# Design review: a nanobody against a DUF1064 domain-containing protein

The target is a DUF1064 domain-containing protein from Burkholderiaceae.

Target sequence, possibly a single domain: ERDRWIELSRQLAAGEISDLERQVVFVLAESVVIDGRKKPALRYIADFVYERDGNTVIEDVKGMVTREYRIKRHLMAVRGLQIVEIK

Starting nanobody, numbered sequentially along the chain: QVQLQESGGGLVQAGGSLRLSCAVSGSFPNIRNMDWYRQAPGKQRELVASLKKKRGTSYADSVKGRFTITRDNAKNTVYLQMNSLKPEDTAVYYCHALDRDPYNPRVIYLYWGQGTQVTVSS

The two are predicted to dock like this:
């Protein structure tokens, strides 16, 4: 994540991207009651979000792909939002 | 609680024009993006046009010069003007919004409309 931050910061300073943000929260589902217990909203936290050539880019720096991440990636994709995975 | 409702789709001859509307119910004060996507049968949903905060617009190469996205704040409506339509523009068109939480701008809510069918005959 640190190496990607340094590179993206360089690109931002060079004007190649704009509106660079870290730890951006996408709300995938509202809170809901299950078996009488309120469950919190389902959220995906992207490592970086920025603008390039008029497109919103959503990045995740991955060391390990967990089951939880695969589910959230699927939900993002169903909503038309593609995650760029950085190794 | 924000809802997006598309309208203005239909059947049109190649070379014709349509204007799609996306009506926003409720207030939309912190919109980061208002976008139009489309999905043709058997294809992935693709971004067509984007209207960002502060008049930033962008278009897919396949529609640049033919499509125009605009916003009417008084009517809480976003439009997609589609000119010189081609059969390959046939798709379901979806309105999409990224809305920032006014108190925590790192938090983004996602809204999709139900879609409106555009069919361009040759």
């Amino acid at each position: 994540e640190r190496d990607r931050w340094i590179e993206l910061s360089r690109q931002l300073a060079a004007g190649e991207i704009s509106d660079l943000e870290r730890q951006v929260v996408f709300v995938l589902a509202e809170s809901v009651v299950i078996d009488g217990r309120k469950k919190p909203a389902l959220r995906y936290i992207a490592d970086f979000v920025y603008e390039r050539d008029g497109n919103t880019v959503i990045e995740d720096v991955k060391g390990m792909v967990t089951r939880e991440y695969r589910i959230k990636r699927h939900l993002m994709a169903v909503r038309g939002l593609q995650i760029v995975e950085i190794k | 609680q924000v809802q997006l409702q598309e309208s203005g789709g239909g059947l049109v001859q190649a070379g014709g024009s349509l204007r799609l509307s996306c009506a926003v119910s409720g207030s939309f004060p912190n919109i980061r993006n208002m976008d139009w996507y489309r999905q043709a049968p058997g294809k992935q949903r693709e971004l067509v046009a984007s209207l960002k905060k502060k008049r930033g617009t962008s278009y897919a190469d396949s529609v640049k010069g033919r499509f125009t996205i605009t916003r009417d704040n008084a009517k809480n409506t976003v439009y997609l003007q589609m000119n010189s339509l081609k059969p390959e523009d046939t798709a379901v068109y979806y309105c999409h919004a990224l809305d920032r939480d006014p108190y925590n701008p790192r938090v983004i809510y996602l809204y999709w409309g139900q879609g409106t069918q555009v069919t361009v005959s040759s």

Nothing here is measured in a laboratory: every structure and every effect on binding is a computed prediction.

## Round 1: Asn33Asp, Lys52Thr, Arg106Ile

With Asn33Asp, Lys52Thr and Arg106Ile, predicted affinity is much lower than for the template (the best design so far, here the starting nanobody). In the template, binder Lys52 forms a salt bridge with target Glu51, binder Asn33 grazes that glutamate, and binder Arg106 hydrogen-bonds to the target backbone at Gln23 and Val25. The variant cannot be placed reliably. All three substitutions make the binder more negative, which may suit this acidic site poorly.

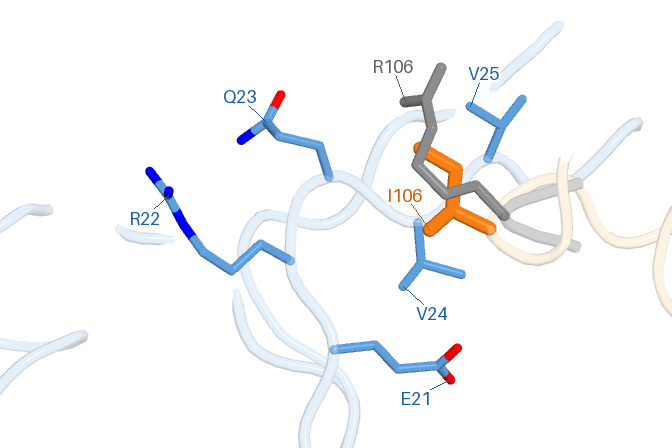
Arg106Ile near target Gln23 and Val25, with the old side chain gray, the new one orange and target residues blue. Dashes in these pictures mark polar contacts in a single prediction; the text counts only contacts that most of the models share.

## Round 2: Ser58Thr

For Ser58Thr, predicted binding is essentially unchanged. Serine and threonine at this CDR2 position both just brush target Gly54, so the added methyl group seems to find nothing useful. The template keeps serine.

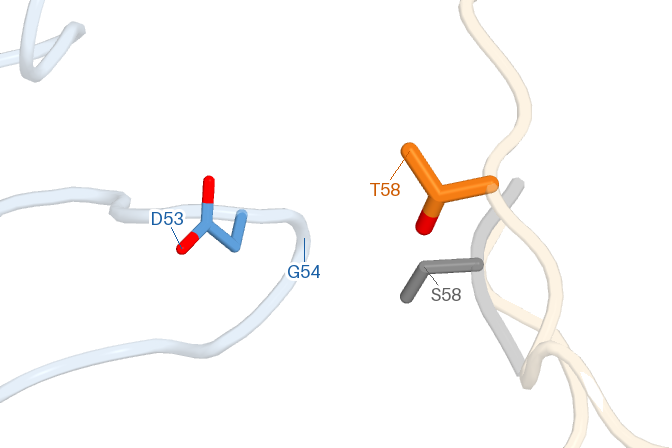
Ser58Thr beside target Asp53 and Gly54.

## Round 3: Arg32Asn

Arg32Asn is expected to make the nanobody bind worse. In CDR1, Arg32 forms salt bridges with target Glu21 and Glu51, and the variant's placement is uncertain. A short, neutral amide probably cannot replace a long, charged side chain reaching both carboxylates.

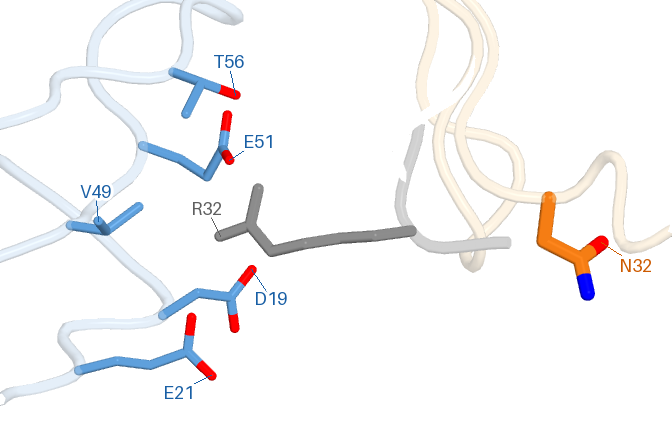
Arg32Asn laid onto the earlier design's pose, with target Glu21, Glu51 and Thr56.

## Round 4: Arg32His, Val107Trp, Ile108Met

The variant carrying Arg32His, Val107Trp and Ile108Met has lower predicted affinity than the template. In the template's CDR3, Val107 rests on target Val25, while Ile108 lies against target Val24 and Phe26. No dependable complex emerges. Losing Arg32 could be enough to explain the drop, so the two hydrophobic substitutions cannot be judged separately.

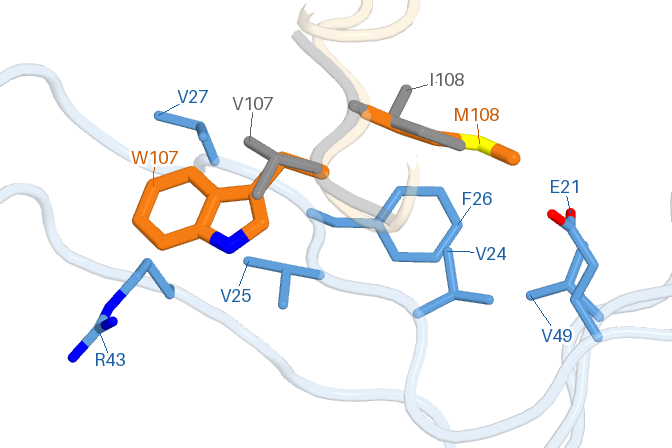
Ile108Met and Val107Trp along target Val24, Val25, Phe26 and Val27.

## Round 5: Ile108Thr

With Ile108Thr, modelled binding is greatly weakened. Binder Ile108 pairs its backbone with target Val25 and Val27, as a neighbouring strand would, and its side chain covers Val24 and Phe26. The variant has no settled pose. Threonine keeps the beta branch but is smaller and polar, which suggests that this patch needs a fuller nonpolar partner.

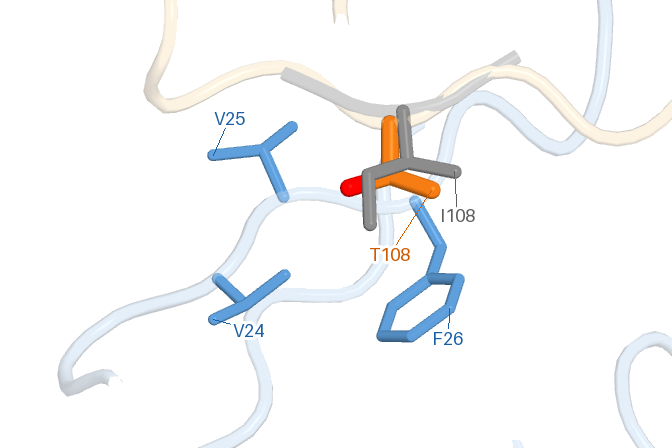
Ile108Thr with target Val24, Val25 and Phe26.

## Round 6: Arg32Pro, Ser50Ala, Ile108Leu

Arg32Pro, Ser50Ala and Ile108Leu are predicted to make binding much worse. Proline removes the charge that pairs with target Glu21 and Glu51, and leucine reshapes the side chain facing target Phe26. Binder Ser50 has no consistent contact to lose. The variant's docking is unresolved, and either the proline or the leucine could plausibly contribute.

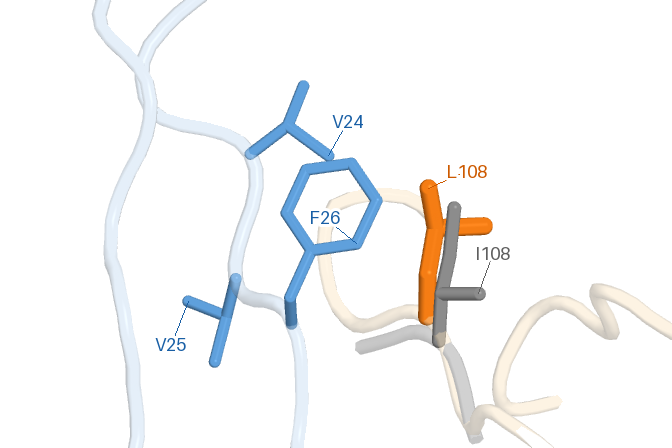
Ile108Leu next to target Val24 and Phe26.

## Round 7: Arg32Ser, His96Glu, Arg106Val

For Arg32Ser, His96Glu and Arg106Val, computed affinity is lower. Binder His96, at the base of CDR3, only skims target Arg79 and Leu81 in the template. A glutamate might in principle pair with that arginine, but there is no trustworthy pose to show it. The loss of binder Arg32 again offers a sufficient explanation.

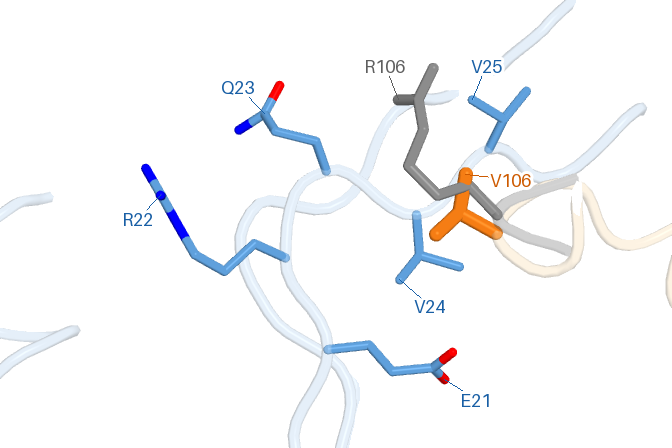
Arg106Val alongside target Gln23, Val24 and Val25.

## Round 8: Arg32Asn, Arg100His, Ile108Tyr

With Arg32Asn, Arg100His and Ile108Tyr, predicted binding is sharply weakened. Both binder arginines that pair with target Glu21 are removed, and a bulky ring replaces the isoleucine on target Val24 and Phe26. The new contacts cannot be read with confidence. The drop exceeds that of Arg32Asn alone, suggesting a further cost from one or both companions.

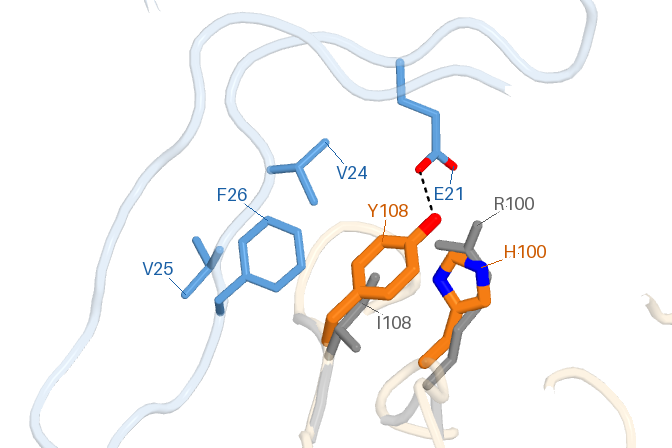
Ile108Tyr and Arg100His with target Glu21, Val24 and Phe26.

## Round 9: Arg100Pro, Arg106Met, Ile108Gly

Arg100Pro, Arg106Met and Ile108Gly are expected to make the nanobody bind far worse. CDR3 gives up the side chains that engage target Glu21, the Gln23 backbone and the Val24–Phe26 patch, and no clear binding mode remains. Proline and glycine may also disturb the loop shape needed for strand pairing.

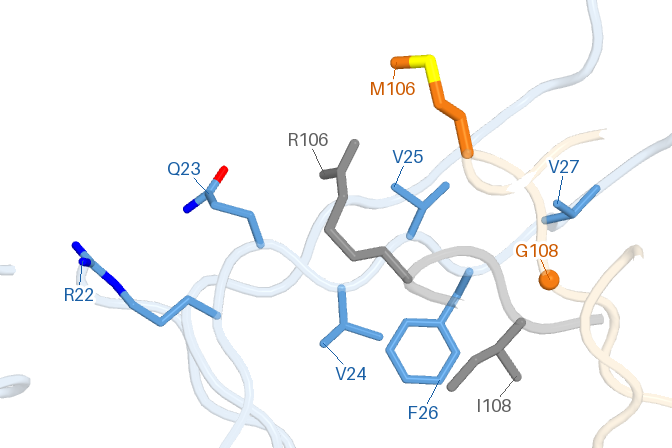
Arg106Met and Ile108Gly laid onto the earlier design's pose, along target Gln23 to Val27.

## Round 10: Arg32Lys, Asn33Asp, Ser50Thr

The variant with Arg32Lys, Asn33Asp and Ser50Thr has lower predicted affinity, so the starting nanobody remains the template. Lysine keeps the charge but may span target Glu21 and Glu51 less well than arginine's broad guanidinium group. The new aspartate could also repel Glu51. Without a reliable structure, both explanations are tentative.

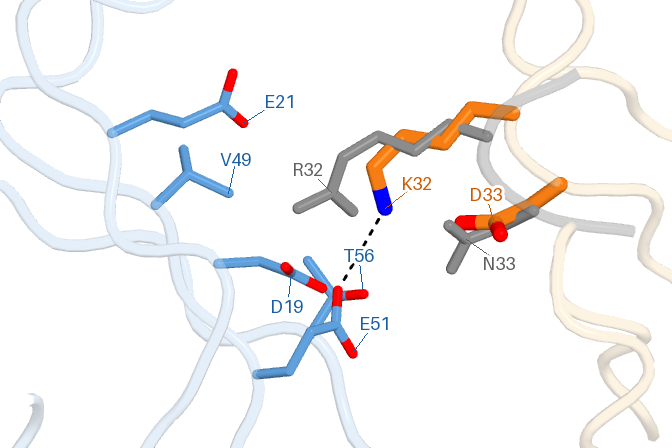
Arg32Lys and Asn33Asp near target Glu21, Glu51 and Thr56.

## Round 11: Leu110Ile

With Leu110Ile, predicted binding is greatly improved, and this variant becomes the template. Both leucine and isoleucine at this CDR3 position sit against target Phe26, Arg79 and Leu81, so the contacts alone do not explain the gain. The beta branch may fit this surface more closely or favor an extended backbone near the paired strand.

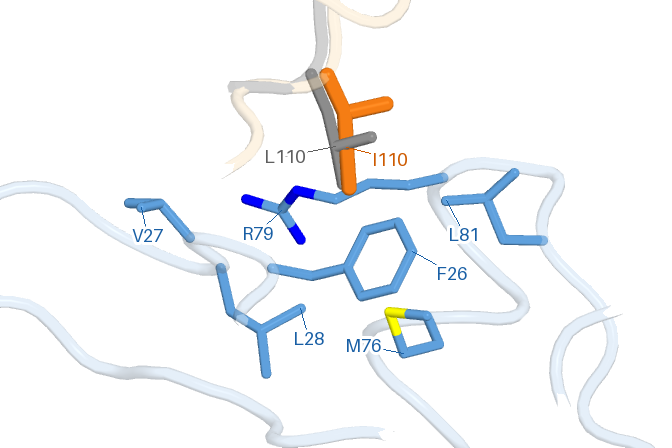
Leu110Ile among target Phe26, Arg79 and Leu81.

## Round 12: Arg32Thr, Tyr109Phe, Ile110Phe

Arg32Thr, Tyr109Phe and Ile110Phe are predicted to make binding much worse. Besides losing Arg32, the binder loses the hydroxyl of Tyr109, a residue that leans on target Val27, and gains a ring where Ile110 meets target Phe26 and Leu81. Crowding there is plausible, but the pose is uncertain and no single cause is isolated.

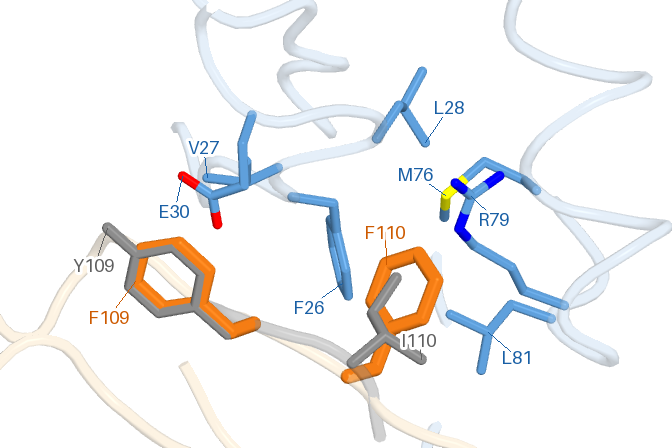
Ile110Phe and Tyr109Phe with target Phe26, Val27, Arg79 and Leu81.

## Round 13: Lys52Leu, Pro105Ser, Val107Ile

For Lys52Leu, Pro105Ser and Val107Ile, computed affinity is higher, and all three enter the template. Binder Leu52 still lies against target Glu51 but lacks lysine's salt bridge to it and hydrogen bond to the target Gly54 backbone. Nearby, binder Ser58 now settles on Gly54 and hydrogen-bonds to target Asn55.

In CDR3, Ile107 keeps the contact with target Val25, and position 105 makes no lasting contact before or after. The Lys52 salt bridge appears dispensable in this setting, though the gain belongs to the group.

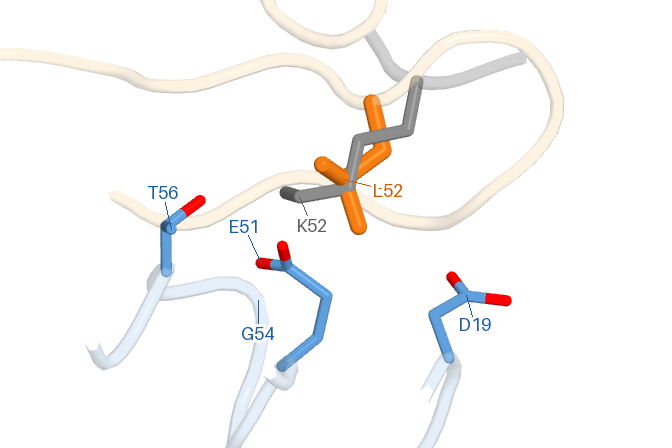
Lys52Leu beside target Glu51, Gly54 and Thr56.

## Round 14: Arg100His, Ile107Leu, Tyr109Val

With Arg100His, Ile107Leu and Tyr109Val, modelled binding is severely weakened. In the template, these positions supply a salt bridge to target Glu21 and packing against target Val25 and Val27. The variant cannot be docked with confidence. A mostly neutral histidine and altered cover over the strand may both contribute.

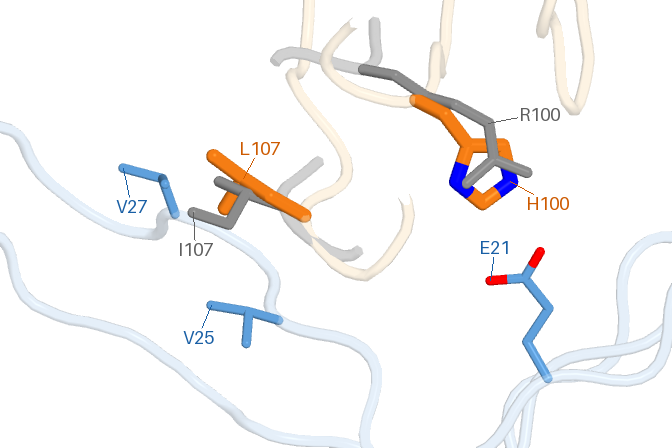
Ile107Leu and Arg100His with target Glu21, Val25 and Val27.

## Round 15: Leu52Asn, Arg55Lys, Tyr109Met

Leu52Asn, Arg55Lys and Tyr109Met are expected to make the nanobody bind worse. Binder Asn52 stays against target Glu51 and adds a hydrogen bond to it. Position 55 in CDR2 loses its salt bridge to target Asp19, which binder Lys54 takes over, and binder Met109 still meets target Val27. With so much retained or replaced, the contacts give no clear reason for the decline.

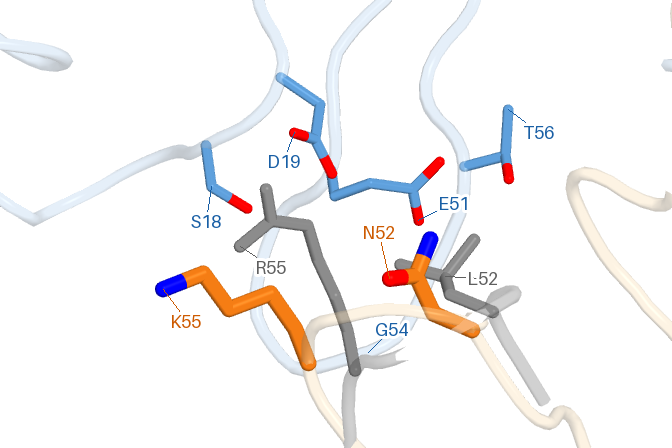
Leu52Asn and Arg55Lys near target Asp19 and Glu51.

## Round 16: Phe28Tyr, Asn33Ser, Arg55Gly

The variant carrying Phe28Tyr, Asn33Ser and Arg55Gly has higher predicted affinity and becomes the template. In CDR1, position 28 has no stable contact either way, and the hydrogen bond that Asn33 makes to target Thr56 in the outgoing template fades to a light touch with serine.

Binder Gly55 releases target Asp19, binder Lys54 packs and forms a salt bridge there instead, and framework Arg45 gains a hydrogen bond to the target Val78 backbone. The same handover of Asp19 occurs in round 15, so it does not by itself account for the gain. Glycine may let CDR2 adopt a more comfortable turn, but it is not tested alone.

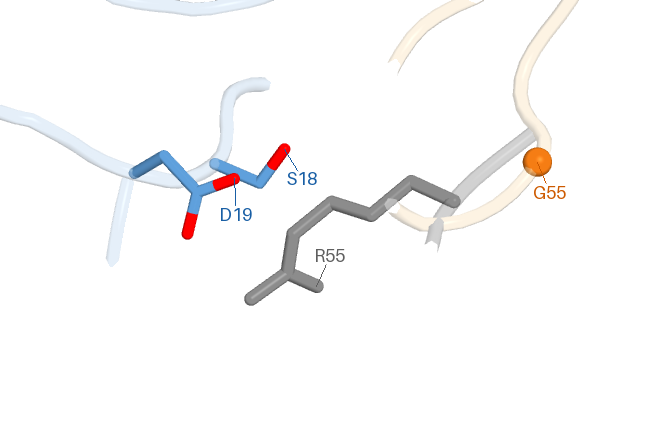
Arg55Gly next to target Ser18 and Asp19.

## Round 17: Ser50Ala, Lys54Arg, Leu98Phe

With Ser50Ala, Lys54Arg and Leu98Phe, predicted binding is greatly weakened. In the template, binder Ser50 lightly meets target Gly54 and Asn55, binder Lys54 pairs with target Asp19, and Leu98 in CDR3 rests on target Leu81. The variant yields no convincing complex. Phenylalanine may be too large beside Leu81, or arginine may fit Asp19 poorly despite keeping the charge.

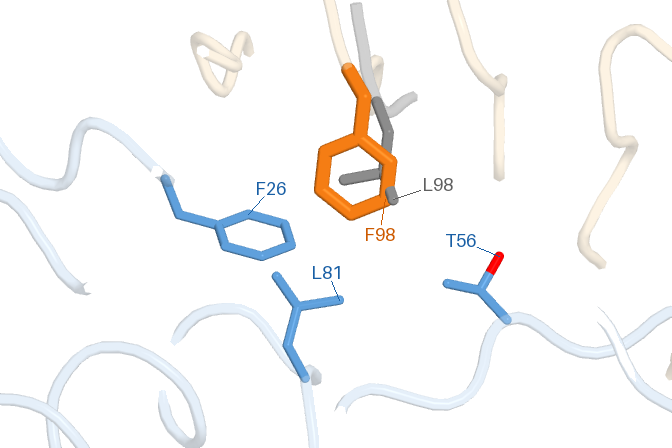
Leu98Phe with target Phe26, Thr56 and Leu81.

## Round 18: Gly56Thr

Gly56Thr is predicted to make no real difference to binding. Threonine at this CDR2 position presses on target Gly54, which glycine only grazes. Elsewhere, binder Arg106 gains packing with target Gln23, while binder Lys54 loses its packing with target Asp19. These shifts may cancel, and the template keeps glycine.

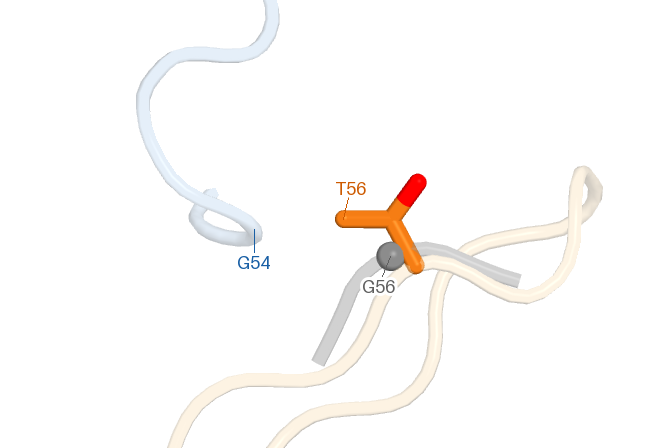
Gly56Thr beside target Gly54.

## Round 19: Tyr109Leu

For Tyr109Leu, computed affinity is lower, and the template keeps tyrosine. Leucine still contacts target Val27, and framework Tyr37 gains packing with target Gly80. However, binder Ile108 no longer packs against target Val24, and binder Trp112 loses its hydrogen bond to the target Arg79 backbone. Tyrosine at 109 may therefore help seat the surrounding segment.

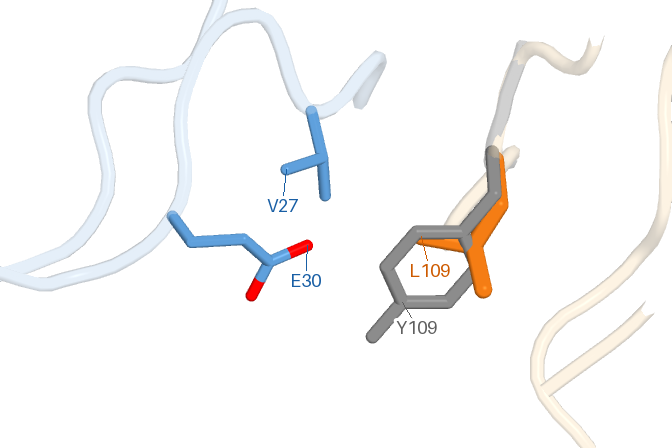
Tyr109Leu near target Val27 and Glu30.

## The resulting design

The best design overall is the round 16 variant, predicted to bind far better than the starting nanobody. It carries Phe28Tyr, Asn33Ser, Lys52Leu, Arg55Gly, Pro105Ser, Val107Ile and Leu110Ile.

Final sequence: QVQLQESGGGLVQAGGSLRLSCAVSGSYPNIRSMDWYRQAPGKQRELVASLLKKGGTSYADSVKGRFTITRDNAKNTVYLQMNSLKPEDTAVYYCHALDRDPYNSRIIYIYWGQGTQVTVSS

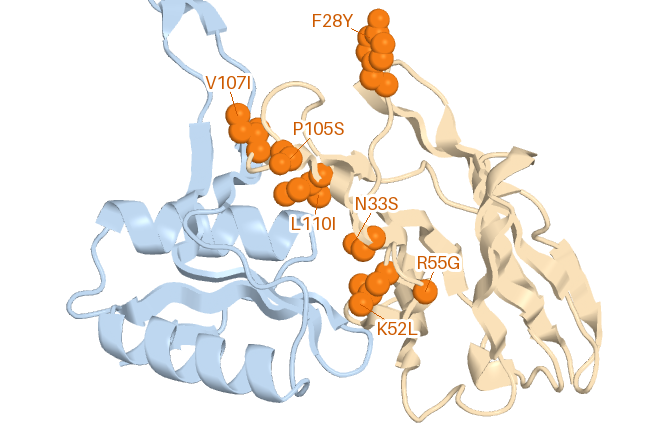
The whole final complex, with the target pale blue, the binder pale orange and side chains that differ from the start as orange spheres.

## What this target wants from a binder

The predictions favor a CDR3 that pairs its backbone with target Val25 and Val27 and covers the adjoining surface with well-fitted hydrophobic side chains. They favor isoleucine at binder position 108, against target Val24 and Phe26, and tyrosine at 109, over target Val27. Isoleucine at 110, against target Phe26, Arg79 and Leu81, gives the only gain traced to a single substitution. Binder Leu98, Ile107 and Trp112 extend this patch.

On the acidic side of the site, the predictions favor arginine at binder position 32, bridging target Glu21 and Glu51. Binder Arg100 and Lys54 add salt bridges to target Glu21 and Asp19 respectively, although neither is tested alone. Not every positive charge is needed, since binder Leu52 and Gly55 each replace one within a group that improves predicted binding.

The clearest things to avoid are replacing binder Arg32, putting a small polar residue at 108, and trading Tyr109 for leucine. Aromatic rings at binder positions 98, 107, 108 and 110 appear only in combinations with weaker predicted binding, so they call for caution, while threonine at 56 or 58 brings no predicted benefit.